Designing a minibinder against sigma-70

Our target is the RNA polymerase subunit sigma-70 from Planctomycetota, possibly a single domain of it. Sigma factors direct bacterial RNA polymerase to promoters.

The target sequence: MALERSLADALMARAAGGERDAFAQLAELAGPVLYRFCLAHLPPHMRGEAEDARQECLLRAWRRRKSFRKGGAAMTWLLGIAMNVVRERRRRRPMVSLEAADPPQAQAAGGDDRLELLAAAIEKLPPRQREAVTCRFLRGMSIAETAAVMGCAEGTVKAAVFKAIASLGRMMRHRP

The starting binder: MTFEELLELFRKSRSGEIDDSEFLDIFFEELEKVPEDDDEMIDKYEELFAEILKALGFKVIFRP

The two are predicted to dock like this:
């Protein structure tokens, strides 16, 4: 069954307000996608850890629930947490970087005007195109994972990504 | 141009032999020539786009 995006967003917003039952429903809805994400991103010798990684992701999501911005994409937010969980588990030696998730760094990235223009152009994309680009390039999600999160066919994801890149090129040439 | 030629231009952009803006204009121009049903070429362009985003400073995680 495809994950309903608006249902997941509403459940996460209610969970952010403290409703444990809403979070439990979100966990049921998102759980299979989170498991497959963790399984896909762990190396083969660690795939037995996928269920524990999924549970850790859900625990962190509950603890950080107040950080979820109203109107945000719940599955994209959850998968960001899952990526961090997976990365931490892959590192069995002293960490090289800090434990915090990598936030968007448009201003601090040291980019030129092109970086800022491209970031602004991404924000102007139609919602499905913007979500597809975010999932595929910024969250490390496969076509199949992105399709599951977006509730559409894989071909639709691929078309949305391609159209988005083309639109970004036109925006970069013709902006005021 | 061929995709291999586009990759060489990307490498030259990274080494400073050509301007990043010049490369980006060429990239988007060549992308417009790719048929929407050419899945293999579309995959190649998406993969290169991920590298371009990294070069521009985005925190990119892309798995082909």
């Amino acid at each position: 069954m495809a994950l309903e995006r608006s249902l997941a967003d509403a459940l996460m917003a209610r969970a952010a307000g403290g409703e444990r039952d809403a979070f439990a429903q979100l966990a049921e809805l998102a759980g299979p996608v989170l498991y497959r994400f963790c399984l896909a991103h762990l190396p083969p010798h660690m795939r037995g850890e996928a269920e524990d990684a999924r549970q850790e992701c859900l625990l962190r999501a509950w603890r950080r629930r107040k950080s979820f911005r109203k109107g945000g994409a719940a599955m994209t937010w959850l998968l960001g947490i899952a990526m961090n969980v997976v990365r931490e588990r892959r590192r069995r030696r002293p960490m090289v970087s800090l434990e915090a998730a990598d936030p968007p760094q448009a201003q601090a990235a040291g980019g030129d005007d092109r970086l800022e223009l491209l970031a602004a152009a991404i924000e102007k994309l139609p919602p499905r195109q913007r979500e597809a680009v975010t999932c595929r390039f910024l969250r490390g999600m496969s076509i199949a994972e992105t399709a599951a999160v977006m509730g559409c066919a894989e071909g639709t994801v691929k078309a949305a990504v391609f159209k988005a890149i083309a639109s970004l090129g036109r925006m970069m040439r013709h902006r005021p | 141009m061929t995709f291999e030629e586009l990759l060489e231009l990307f490498r030259k952009s990274r080494s400073g032999e050509i301007d990043d803006s010049e490369f980006l204009d060429i990239f988007f121009e060549e992308l417009e020539k790719v048929p929407e049903d050419d899945d293999e070429m579309i995959d190649k362009y998406e993969e290169l786009f991920a590298e371009i985003l990294k070069a521009l400073g985005f925190k990119v995680i892309f798995r082909p």

The site is mostly helical, with hydrophobic target residues such as L115, L118, F137, F162 and I165 alongside charged ones such as R114, R136, E145, K158 and R173. The binder meets it with helices 2 and 3 and adjoining loops, including its tail. Mutations are always in the binder, which ends at position 64; higher numbers belong to the target, and I will flag any lower ones that do.

All structures here are computed, and each verdict on binding is a prediction from a modeled interface score, with nothing measured. Each design is compared with the parent sequence, meaning the best so far.

Design 1. With F28Y, E32R and I61F, the binder is inferior by the score. E32 forms a salt bridge with target R173, whereas R32 puts two positive charges together, a plausible penalty. Y28 loses I165 and M172 from the patch that F28 covers. In the tail, F61 trades M83 for R87 and loses a backbone hydrogen bond to G140.

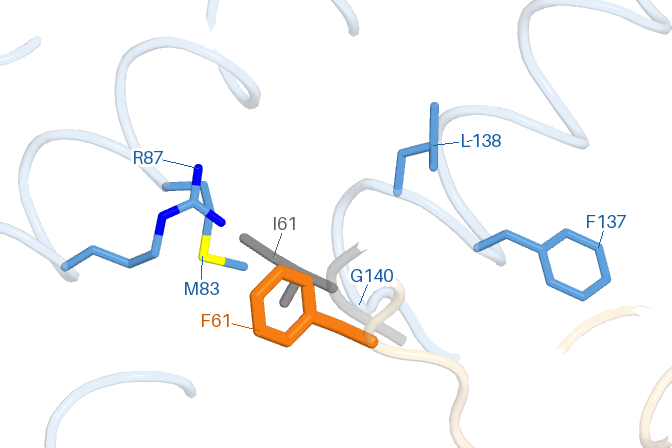
I61F near target M83, R87, F137 and G140, with the old side chain gray, the new one orange and target residues blue. Dashes in these pictures mark polar contacts in a single prediction; the text follows the consensus of the predictions, so the two can differ.

Design 2. F27E, E46R and F58Y together are far inferior by the score. No reliable pose emerges, so we can only reason from the parent, where F27 lies against I165, E46 against V161, and F58 against L115, L118, A119 and I122. Bringing a charge or hydroxyl to those nonpolar surfaces may be costly, as may reversing the charge at 46.

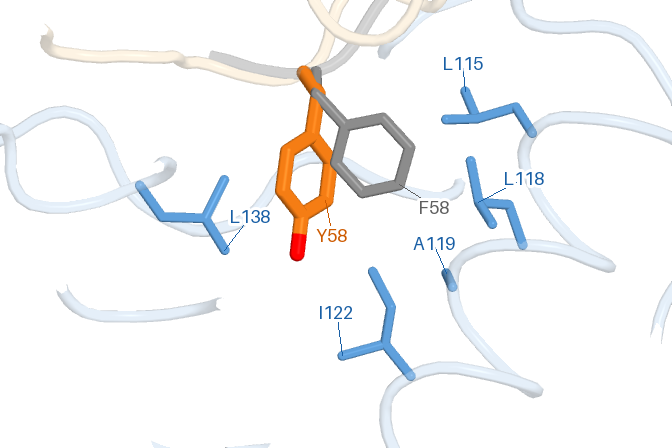
F58Y laid onto the earlier pose, with target L115, L118, A119 and I122.

Design 3. The pair I61R and F62Y is superior by the score. R61 gives up the isoleucine's packing on M83 and G140 but retains the backbone hydrogen bonds to F137 and G140. Y62 rests on R136 and F137, just as the phenylalanine does. These contacts do not explain the gain. Both mutations enter the parent sequence.

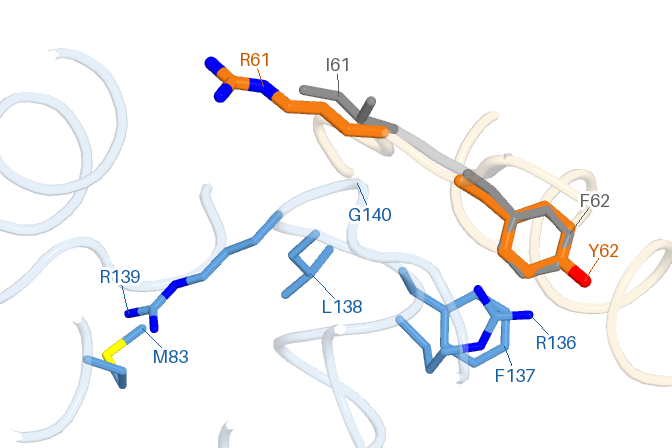
I61R and F62Y beside target M83, R136, F137 and G140.

Design 4. Next come F58W, K59L and V60L, far inferior by the score. L59 gains packing on L138, but W58 loses A119 and I122, and L60 has no steady partner. The binder shifts, and both F28 and F49 leave L168. Perhaps the bulkier tail cannot settle without displacing the helices.

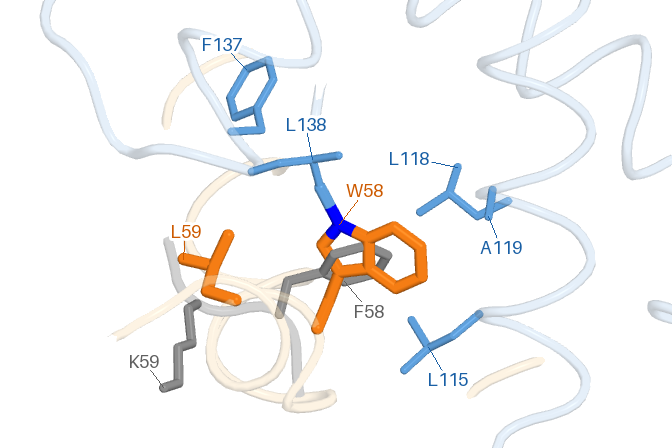
F58W and K59L near target L115, L118, A119 and L138, with the old binder laid onto the new pose.

Design 5. Combining E46K with R61L gives a design far inferior by the score. The model cannot place it confidently. In the parent, E46 contacts V161 and R61 bonds through its backbone. This is the second positive residue tried at 46, and repulsion from the target's basic residues is one possibility, though the leucine could also be responsible.

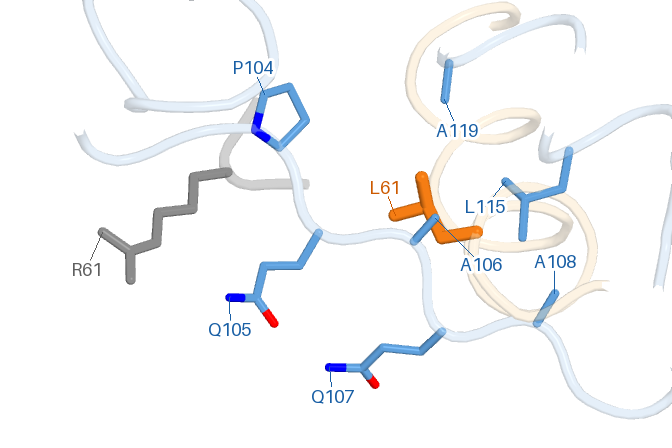
R61L laid onto the earlier pose, with target P104 through A108, L115 and A119.

Design 6. L31F, D39S and E46D yield a binder that is superior by the score. F31 touches the same F162, I165 and A166 as the leucine, and its larger ring may cover them more fully. S39 hydrogen-bonds to K158, which D39 only grazes. The shorter acid at 46 contacts F137 in place of V161, while V34 loses F162. We cannot divide the credit, and all three are carried forward.

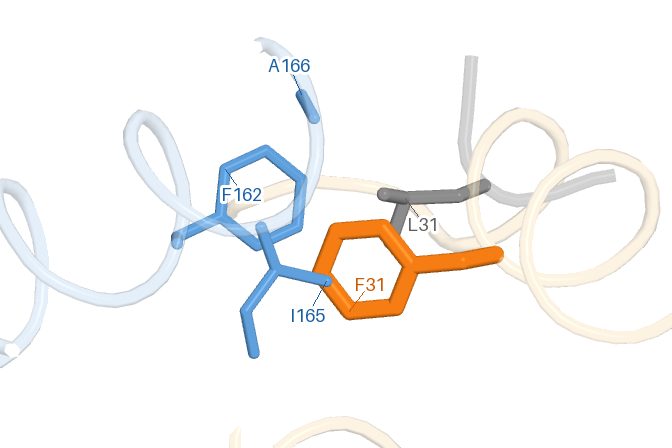
L31F against target F162, I165 and A166.

Design 7. With E36T, F49D and R61H, the result is far inferior by the score. There is no dependable pose. The parent's E36 leans on F162 and its R61 makes backbone bonds, but my main suspect is F49D. It replaces a ring packed against F137, I165 and L168 with a carboxylate, which is expensive to remove from water.

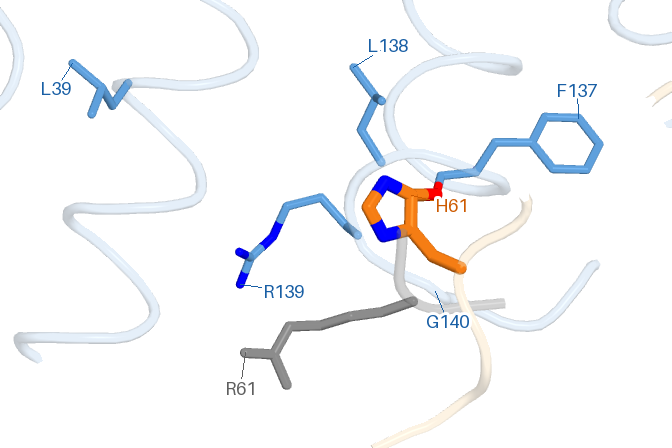
R61H with the target's L39, F137, L138 and G140.

Design 8. F28W, I42M and L53V prove far inferior by the score. W28 exchanges M172 for R173, M42 stays on F162, and the shorter V53 keeps F137 but no longer reaches L118. The pose moves, and R61 loses both backbone bonds. A new salt bridge from D46 to R136 evidently does not make up for the changes.

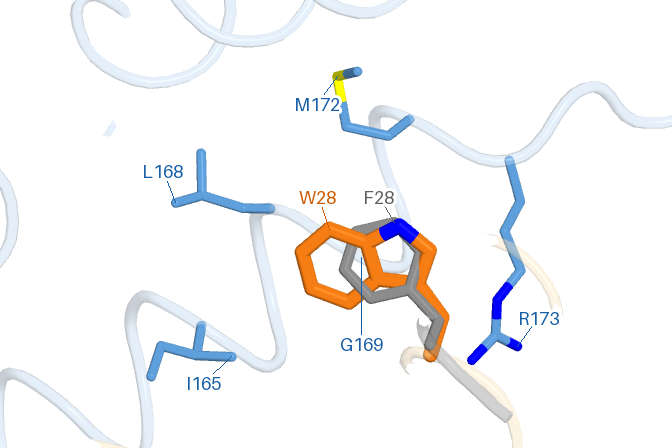
F28W among target I165, L168, G169, M172 and R173.

Design 9. The set E32M, K59R and Y62F is inferior by the score. M32 finds packing on A166 and R170 but forfeits the salt bridge to R173. R59 remains at the fringe, and F62 keeps the tyrosine's packing. As in design 1, losing E32 accompanies a decline, although the missing hydroxyl at 62 might also matter.

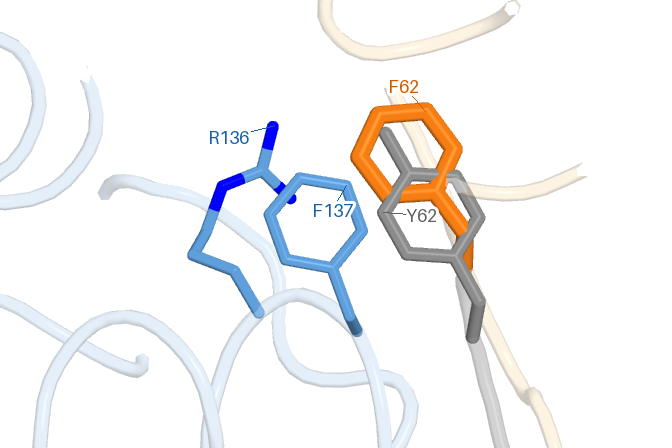
Y62F beside target R136 and F137.

Design 10. P35R, Y45H and F58L come out superior by the score. Position 35 still only brushes F162, and 45 still has no steady contact. L58 keeps just L138 from the phenylalanine's broad patch, but its neighbors engage: L56 gains L115, V60 gains L138, and farther away V34 regains F162. Meanwhile F49 loses L168 and R61 its backbone bonds. A smaller residue at 58 may let the tail repack, though the contacts leave the cause uncertain. This becomes the parent sequence.

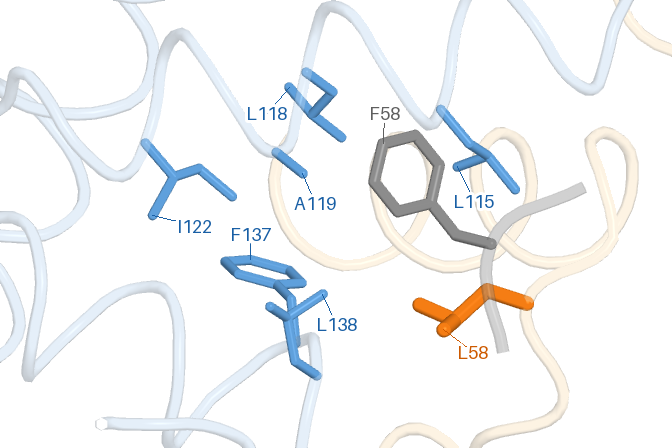
F58L near target L115, L118, I122 and L138.

Design 11. Introducing R35H and L53Q makes the binder far inferior by the score. Position 35 stays marginal, while Q53 keeps F137 and loses L118. The binder shifts, breaking the S39 bond to K158 and the V60 contact with L138. A polar amide is probably a poor substitute for leucine on this hydrophobic surface.

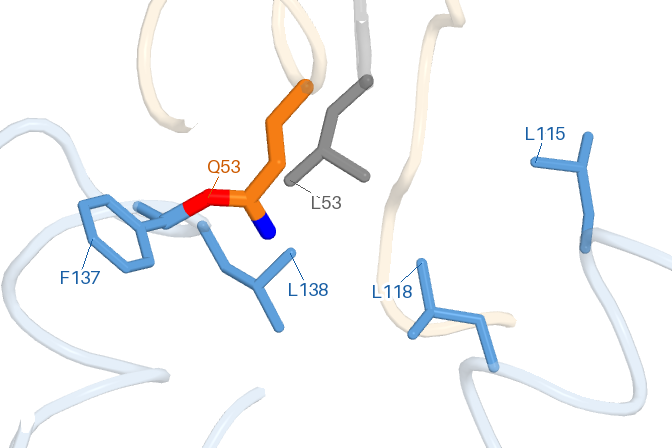
L53Q with target L115, L118, F137 and L138.

Design 12. E36D with S39D is far inferior by the score. D36 still contacts F162. You might expect D39 to pair with K158, but it hardly reaches the lysine, and the serine's hydrogen bond is gone. The tail also loses the V60 contact with L138 and a backbone bond from P64 to I143. Opposite charges seem to need suitable geometry too.

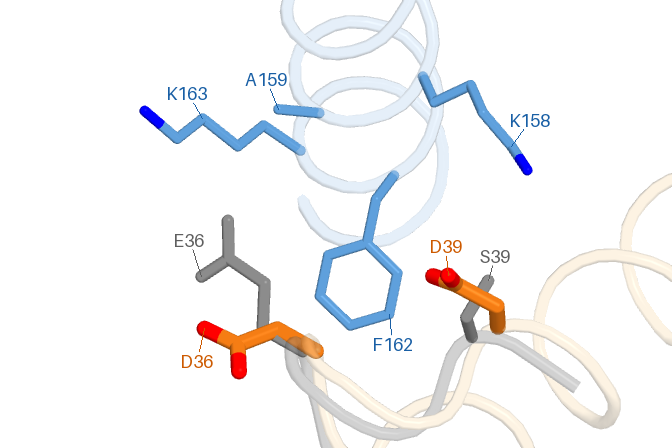
E36D and S39D near target K158, F162 and K163.

Design 13. Here R35D, S39D and L56Y are far inferior by the score. D35 drifts from F162, D39 again fails to bond to K158, and Y56 keeps R114 but loses L115. Two salt bridges also disappear, D25 to R114 and D43 to K158. These polar losses may outweigh some regained packing by F49 and L58.

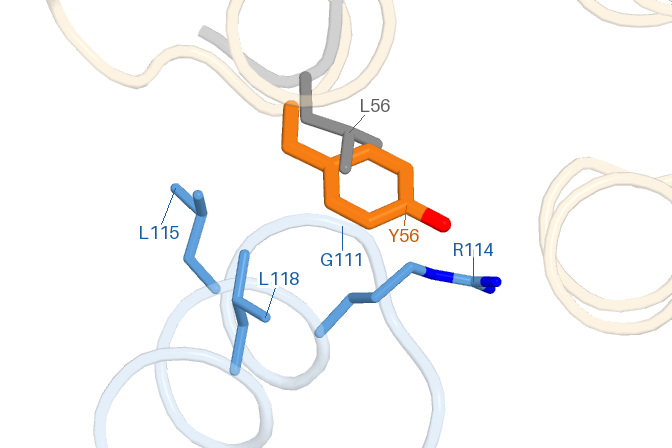
L56Y beside target R114, L115 and L118.

Design 14. The combination F31Y, I42L and L53K ranks far inferior by the score. No convincing pose is found. In the parent, F31 and I42 pack on F162, and L53 on L118 and F137. A hydroxyl at 31 and a charge at 53 would both face nonpolar surfaces, a likely source of trouble.

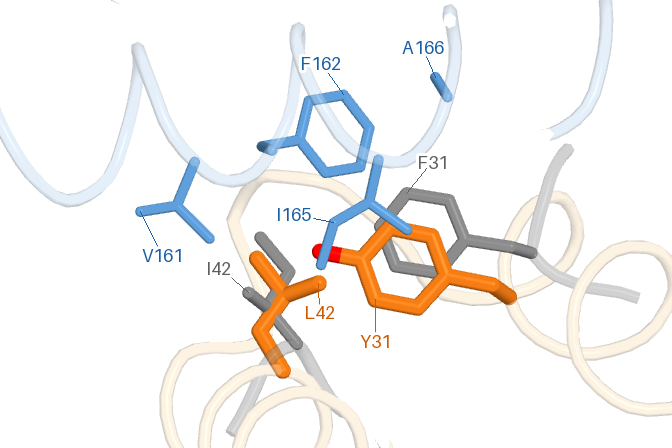
F31Y and I42L near target F162, I165 and A166.

Design 15. S21D, F49M and V60F leave the design far inferior by the score. D21 touches R114 as the serine does, without forming a salt bridge. M49 retains F137 and I165, and F60 adds A119 and I122. Yet the pose shifts, separating V34 from F162, S39 from K158 and L58 from L138. Local gains may come at the expense of overall fit.

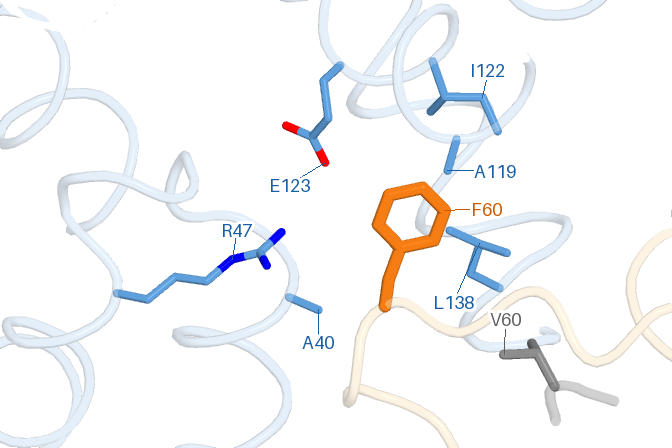
V60F near target A119, I122 and L138, with the old binder laid onto the new pose.

Design 16. D46A and F49M are far inferior by the score. A46 still touches F137, while M49 trades I165 for L118. The binder moves and loses the D43 salt bridge to K158. Both designs containing M49 shift, suggesting that a rigid ring here helps seat helix 3, though neither changes this position alone.

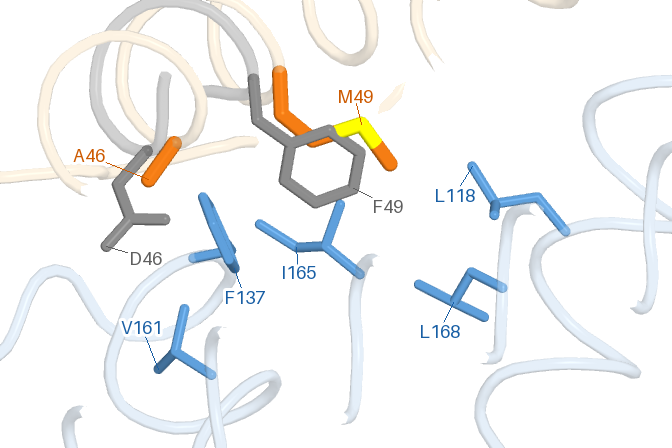
F49M and D46A with target L118, F137, V161 and I165.

The best overall is design 10, which carries L31F, P35R, D39S, Y45H, E46D, F58L, I61R and F62Y. It is far superior to the start by the score, and its predicted interface is confident.

Its sequence: MTFEELLELFRKSRSGEIDDSEFLDIFFEEFEKVREDDSEMIDKHDELFAEILKALGLKVRYRP

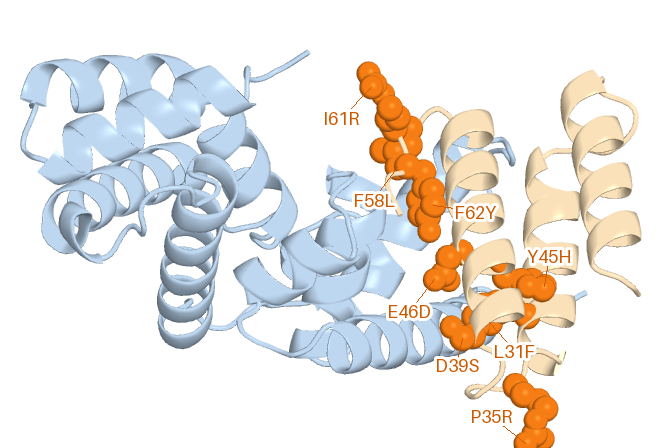
The final complex, with the target pale blue, the binder pale orange and side chains that differ from the start as orange spheres.

So what does this target want? Because mutations always come in groups, preferences at single positions are inferences. The predictions favor a hydrophobic center: binder F28 and F31 on the target helix running from F162 to M172, I42 on F162, F49 between F137 and I165, and L53 on L118 and F137. In the tail, they favor modest aliphatic residues at 56, 58 and 60, and Y62, which in the final model packs on F137 and hydrogen-bonds to R136.

Around that center, they favor binder D25, E32 and D43 pairing with target R114, R173 and K158, a serine at 39 bonding to K158, aspartate at 46, and R63 pairing with E145. They disfavor positive charge at 32 or 46, aspartate at 39, larger rings at 28, 58 or 60, polar substitutions in the center, and giving up either the ring at 49 or the leucine at 53.